# Tuning a nanobody against a mycobacterial monooxygenase

The target is an antibiotic biosynthesis monooxygenase from Mycobacterium, possibly a single domain of it, and the binder is a 125-residue nanobody. All structures and binding outcomes here are computer predictions rather than measurements.

Target sequence: MAVIVILELQFKPESVAAGRELMSRTLEVTRAFDGNLQTDVWVDEDDEAHWLIYEVWDSVEHDEAYRRFRAGEGKVTELPPLLAAPPNKKRYTTADV

Starting nanobody: QVQLVESGGGLVQTGGSLRLSCAASGRTSSLKAVGWFRQAPGKEREFVSSIYFDEGMLFYANSVKGRFTISRDNAKNTVYLQMNSLKAEDTAVYYCAAADPSSRLSFDHESYNYWGQGTQVTVSS

Predicted complex (target, then binder):
Amino acid sequence: MAVIVILELQFKPESVAAGRELMSRTLEVTRAFDGNLQTDVWVDEDDEAHWLIYEVWDSVEHDEAYRRFRAGEGKVTELPPLLAAPPNKKRYTTADV
Amino acid sequence: QVQLVESGGGLVQTGGSLRLSCAASGRTSSLKAVGWFRQAPGKEREFVSSIYFDEGMLFYANSVKGRFTISRDNAKNTVYLQMNSLKAEDTAVYYCAAADPSSRLSFDHESYNYWGQGTQVTVSS
């Protein structure tokens, strides 16, 4: 069953350009990762430093495999210095409404 | 219920090093982050460093960047703070704190649900 992951990023104002460049490279890997069905970047129209990353994964297992990759070999060590707050992430399932 | 126990504090001269440990026990599998905070007499508790478990992200306050290193041993449920090039202004009680899914993460101490008892670090000139 597909799952949705929403990742909230708050960049430092001075780091938005660096963040865009880093995330462009980072999300190429995400979109190519086994089980990624969709990955979109939504930017707050009132704050260009405030992003939501919308991800759809084919299953919980695919999402968890991707997270293990990012915790290990795929760690994005360049990201934390660009952030004004730690990321906030949540996983959702769909509802038939 | 999560319990946190700090150790490794003590007295050290300026320029010296200490390594703090935070051992977590209980229902630790749902924790999202562990952070270190410190409080000097008459001051508010301030953020020092944190590790966010999901992707292993590390954060540091500007005042400690380059001198302190946070790390985690997942097998032991233990988080470490290696403190090098210590200065008199690093003198404080150091607290380990943990956040679970009920909290929205931030660098503010109010985002953390569980706290250790603290360990004293004293840097003498």

Numbering runs sequentially along each chain, without an antibody scheme.

The nanobody sits against a proline-rich target loop and the strand that follows. From CDR2, Met57 and Phe59 cover a hydrophobic surface around the target's Pro80 and Pro87, while Asp54 forms a salt bridge with its Lys89. From CDR3, Leu105 and Phe107 lie against the target's Pro86, and Arg104 pairs with its Glu8. Each design is compared with the best design so far, initially this one.

## 1. G56P

The nanobody's Gly56, in CDR2, only grazes the target's Lys75. G56P is likely a setback for binding, so it is dropped. Proline gains a contact with the target's Ala71, but may restrict a backbone that needs glycine's flexibility.

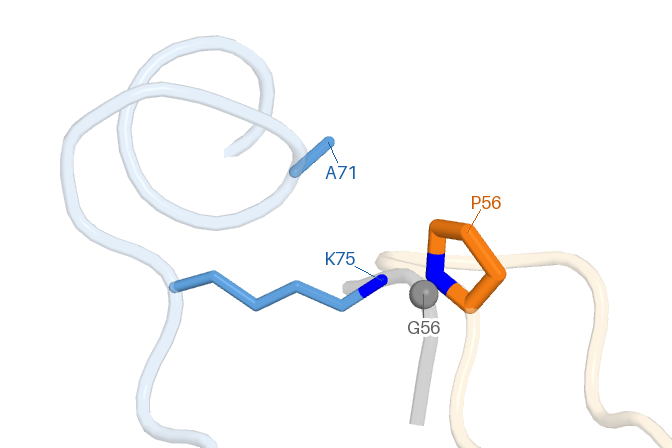
G56P beside the target's Ala71 and Lys75, with the old side chain gray, the new one orange and target residues blue. In every panel, a dashed line is a polar contact in that particular model; the text goes by what most predictions agree on, which may be fewer bonds.

## 2. F107I

Phe107, in CDR3, rests against Ala85 and Pro86 of the target loop. F107I produces much weaker predicted binding and is discarded. The nanobody can no longer be placed reliably, perhaps because branched isoleucine cannot cover the loop as a flat ring does.

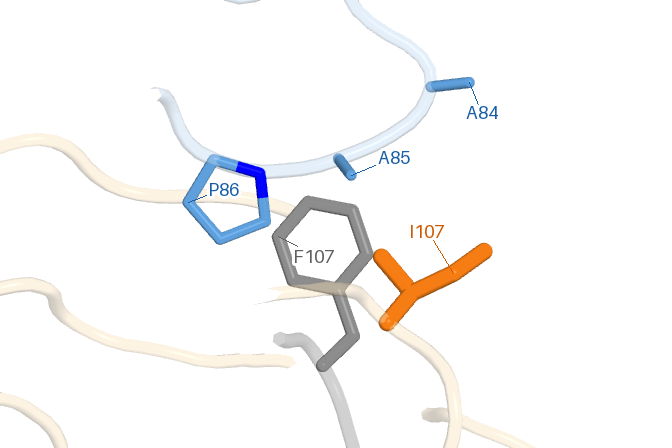
F107I with the target's Ala84, Ala85 and Pro86.

## 3. S106D

Next door, Ser106 brushes the target's Pro86. With S106D, predicted affinity falls sharply, and serine stays. Aspartate makes the same faint contact, so the contacts don't explain the loss. A charge may be costly beside this nonpolar patch.

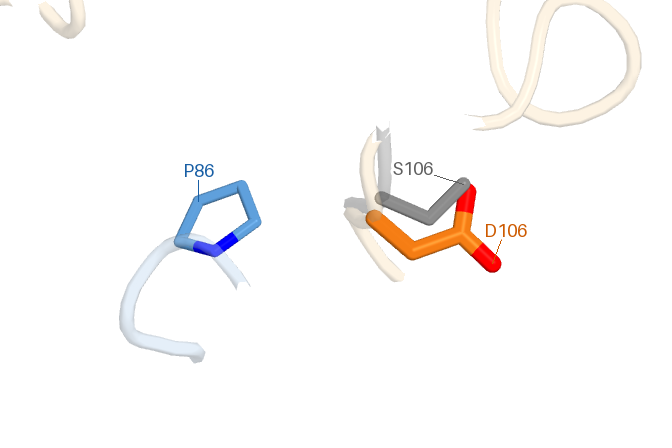
S106D near the target's Pro86.

## 4. E55D

Glu55, in CDR2, leans on Arg70 in a target helix. The E55D mutant should bind about as avidly as the best design so far, which stays in place. The shorter acid only skims the target's Arg70, Ala71 and Lys75, suggesting that close contact with Arg70 contributes little.

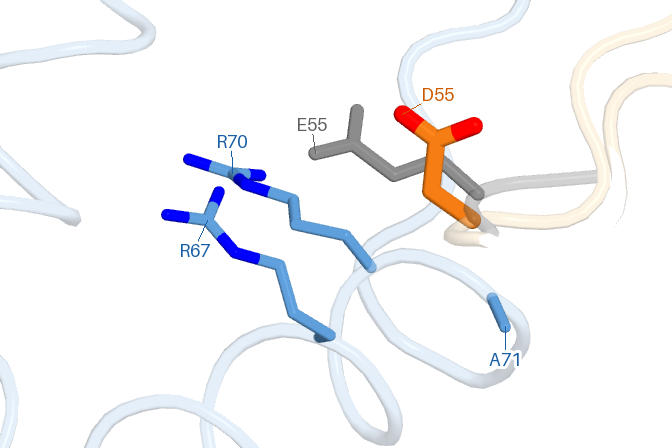
E55D with the target's Arg67, Arg70 and Ala71.

## 5. L105K

Leu105, in CDR3, contacts the target's Pro86 and makes a backbone hydrogen bond to its Asn88. L105K behaves as a poorer binder in the model and is set aside.

Lysine lies against Asn88 and forms a salt bridge with the target's Glu8, but the nanobody's Arg104 loses that same bridge. Glu55 gains contacts with the target's Pro87 and Lys89, including a hydrogen bond to the latter's backbone, while both position 105 and Phe59 lose their hold on Pro86. The mutation seems to swap one salt bridge for another at the expense of hydrophobic packing.

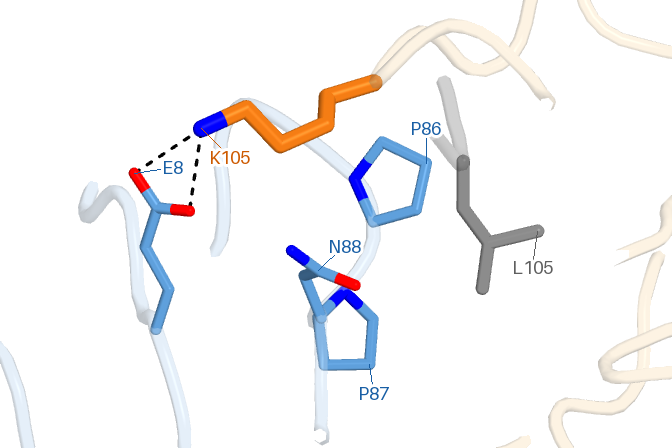
L105K with the target's Glu8, Pro86, Pro87 and Asn88.

## 6. K32R

Lys32, in CDR1, sits at the fringe of the interface, just reaching the target's Lys89. K32R is likely a wash for binding and is not adopted. Arginine finds no lasting partner, though Leu105 gains packing against the target's Asn88. Exchanging positive residues this far out apparently matters little.

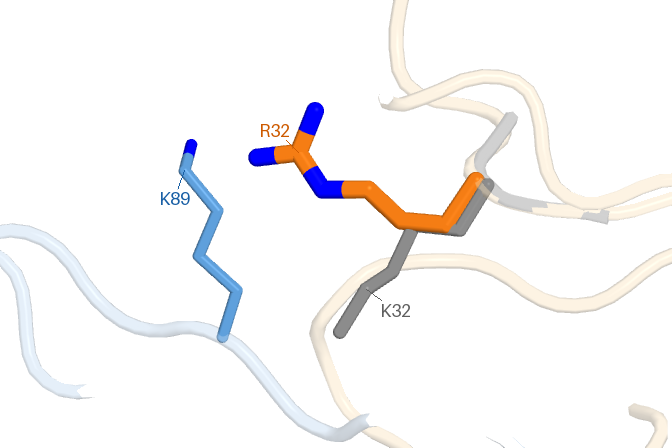
K32R near the target's Lys89.

## 7. F107T

This design puts threonine in place of the Phe107 ring that covers the target's Ala85 and Pro86. F107T yields far weaker modelled binding, so phenylalanine remains. No dependable complex emerges, and a small, polar side chain probably leaves the patch uncovered.

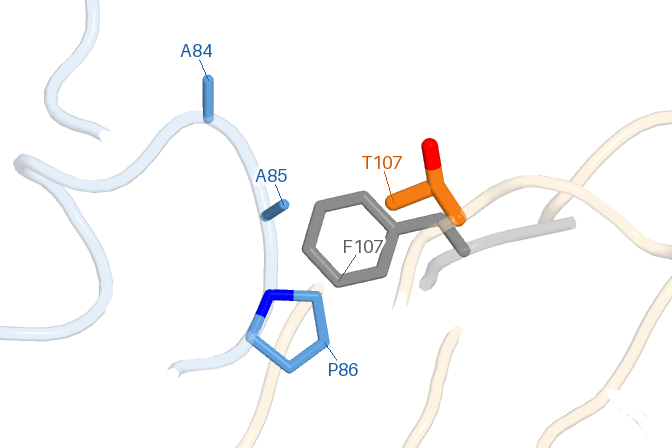
F107T with the target's Ala84, Ala85 and Pro86.

## 8. L105Y

Tyrosine replaces Leu105, beside the target's Pro86 and Asn88. Expected affinity drops steeply with L105Y, and the mutation is left behind. The binding position becomes uncertain, possibly because the bulky ring has no room here.

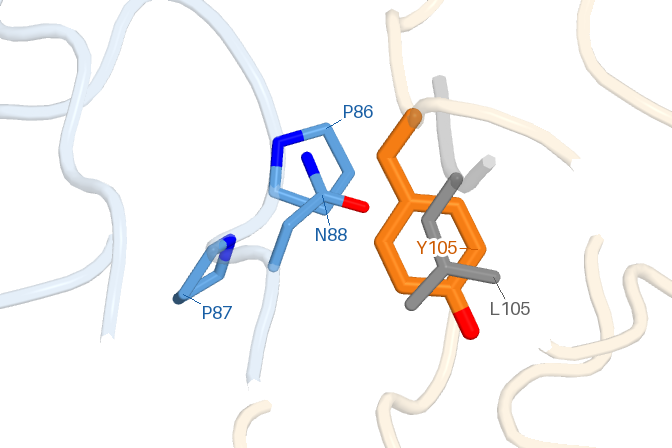
L105Y with the target's Pro86, Pro87 and Asn88.

## 9. L105P

Leu105, with its Pro86 contact and hydrogen bond to the target's Asn88, now becomes proline. The L105P mutant should bind more avidly, and it becomes the best design so far.

Proline fits against both Pro86 and Asn88, although the hydrogen bond is gone. Taken with lysine and tyrosine, this suggests the site suits a compact, nonpolar residue. Proline may also stiffen CDR3 in a useful shape.

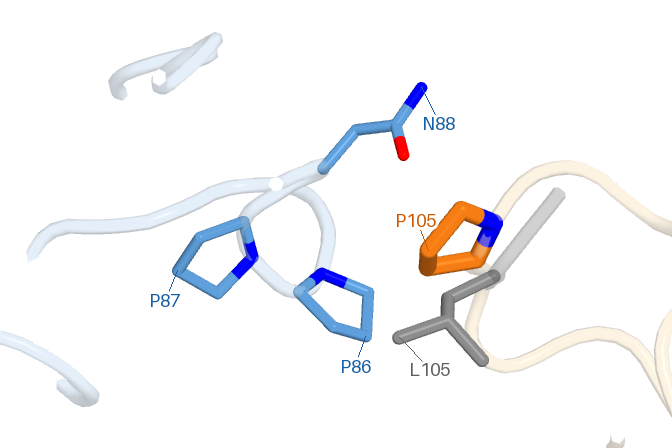
L105P with the target's Pro86, Pro87 and Asn88.

## 10. F59I

Working now from L105P, this design changes Phe59 in CDR2, which spans the target's Pro80, Leu83, Pro86 and Pro87. F59I is modelled as a severely compromised binder and is dropped. No convincing arrangement is found. Isoleucine is hydrophobic, but probably too small to bridge this surface.

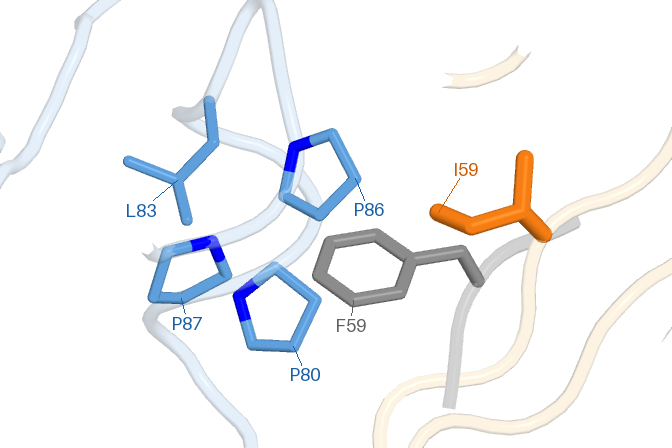
F59I with the target's Pro80, Leu83, Pro86 and Pro87.

## 11. F59V

Valine takes the place of Phe59 among the same target prolines and Leu83. F59V is likely a major setback for binding and is not kept. The complex is again uncertain, as fits a side chain with even less reach than isoleucine.

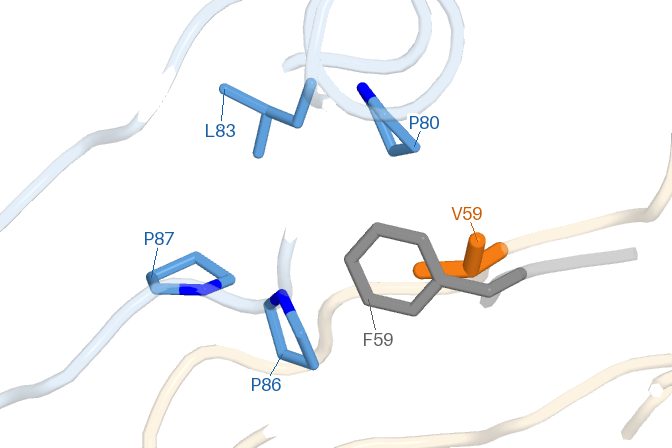
F59V with the target's Pro80, Leu83, Pro86 and Pro87.

## 12. F59L

Leucine, which branches farther from the backbone, replaces Phe59 on that hydrophobic surface. F59L gives much weaker computed binding, and phenylalanine stays. The nanobody has no well-defined position, so branching seems less important than the missing ring. Aromatic faces often stack well against prolines.

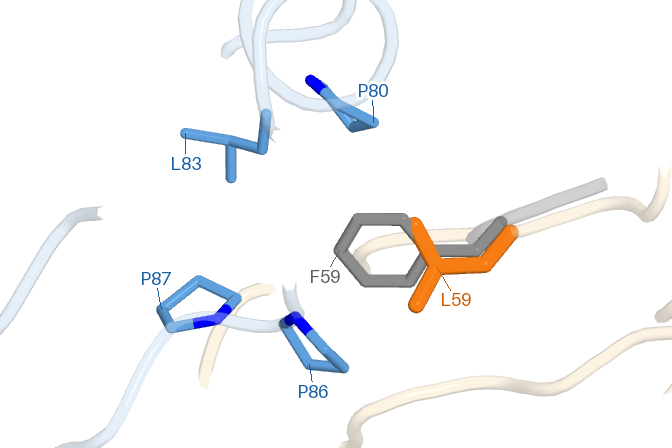
F59L with the target's Pro80, Leu83, Pro86 and Pro87.

## 13. F107I

With Pro105 in place, the nanobody's Phe107 contacts the target's Ala84 as well as Ala85 and Pro86. In this background, F107I lowers predicted affinity sharply and is discarded. Placement is unreliable once more, so Pro105 apparently cannot make up for the ring.

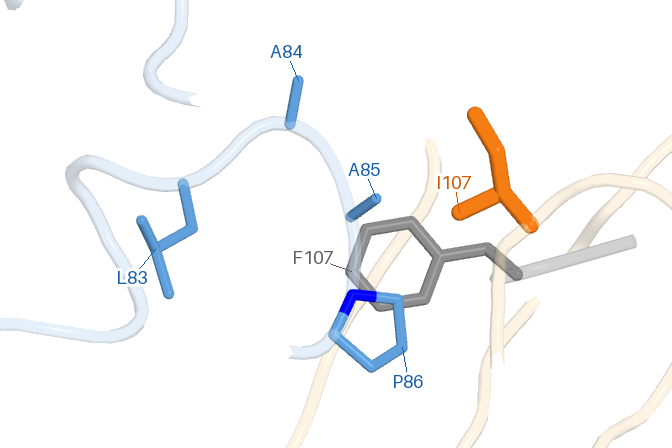
F107I with the target's Leu83, Ala84, Ala85 and Pro86.

## 14. F107M

Flexible methionine replaces Phe107 over the target's Ala84, Ala85 and Pro86. The F107M mutant should bind far less avidly than the best design so far, which stands. Methionine only glances off Ala84 and Pro86, suggesting that length is no substitute for a broad face.

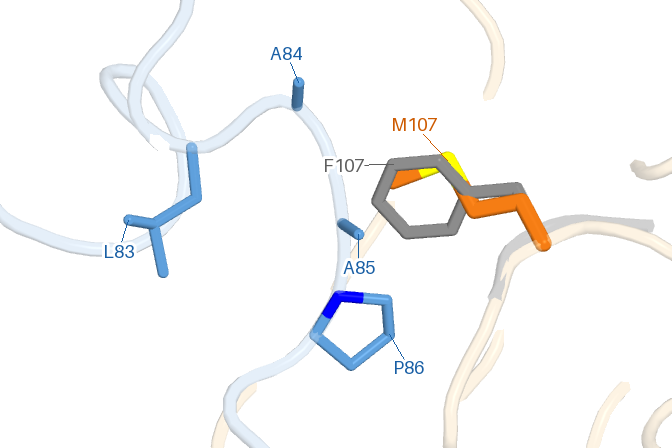
F107M with the target's Leu83, Ala84, Ala85 and Pro86.

## 15. F107L

Leucine takes over from Phe107 on the same stretch of target loop. F107L comes out as a much poorer binder in the prediction and is set aside. Leucine keeps Pro86 but loses the alanines, and the nanobody's Phe59 slips off the target's Pro87. The ring at 107 may help seat the wider interface.

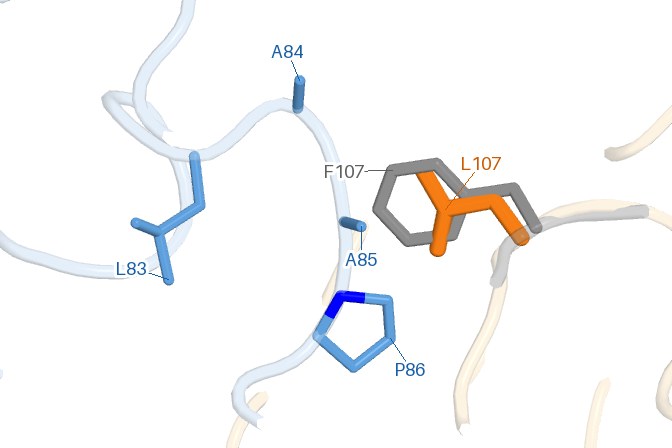
F107L with the target's Leu83, Ala84, Ala85 and Pro86.

## 16. F59S

Serine replaces Phe59, the ring lying between the target's Pro80, Leu83, Pro86 and Pro87. F59S is likely a large step backward for binding and is dropped. No trustworthy complex forms, presumably because serine offers neither the ring nor much hydrophobic surface.

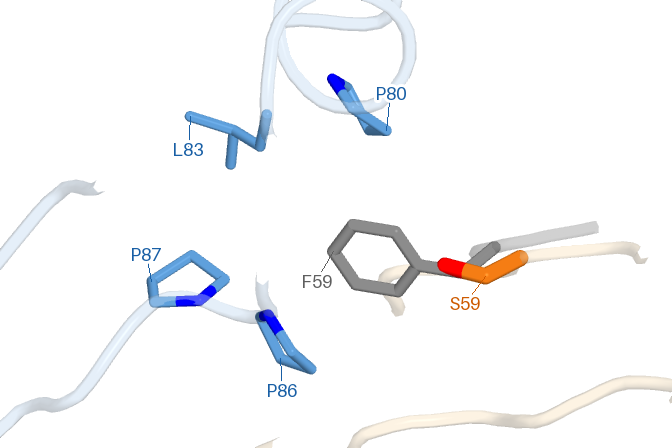
F59S with the target's Pro80, Leu83, Pro86 and Pro87.

## 17. L58D

Leu58, in CDR2, has only a slight contact with the target's Pro80. L58D produces much tighter predicted binding and is carried forward.

Aspartate forms a salt bridge with the target's Lys75. The nanobody's Tyr52 and Glu55 also settle against the target's Pro87, while Glu55 leaves Arg70 and Phe107 leaves Ala84. The gain probably comes from turning an underused hydrophobic residue into a charge partner, perhaps helped by the shift in packing.

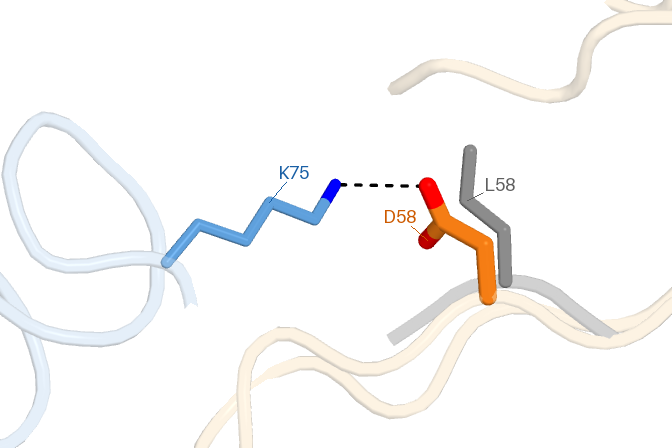
L58D with the target's Lys75.

## The final design

The best design overall is L58D/L105P. It is predicted to bind far better than the starting nanobody, with a confidently modelled interface.

Final nanobody: QVQLVESGGGLVQTGGSLRLSCAASGRTSSLKAVGWFRQAPGKEREFVSSIYFDEGMDFYANSVKGRFTISRDNAKNTVYLQMNSLKAEDTAVYYCAAADPSSRPSFDHESYNYWGQGTQVTVSS

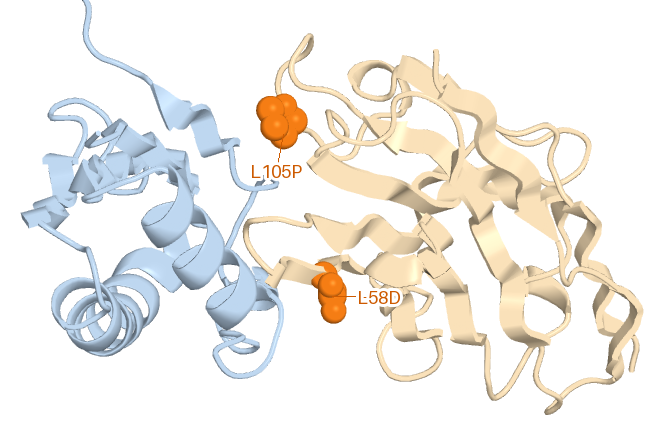
The whole final complex, with the target pale blue, the nanobody pale orange and the side chains changed by L58D/L105P as orange spheres.

## What this target wants

The predictions favor hydrophobic cover over the target's Pro80 and its loop from Leu83 to Pro87. On the nanobody, keep phenylalanine at 59 and 107, where every replacement tried fares far worse, though no other aromatic was tested. Proline is favored at 105. Tyr52 and Met57 add packing around the target's prolines, but were never varied.

Around that patch, the models favor complementary charges, notably the nanobody's Asp58 against the target's Lys75. The final interface also pairs nanobody Asp54 with target Lys89, and nanobody Arg104 with target Glu8. The framework's Lys65 remains near the target's Lys12, a possible repulsion left unexplored.

The predictions argue against proline at nanobody position 56, aspartate at 106, and lysine or tyrosine at 105. Conservative swaps at 32 and 55 make little computed difference.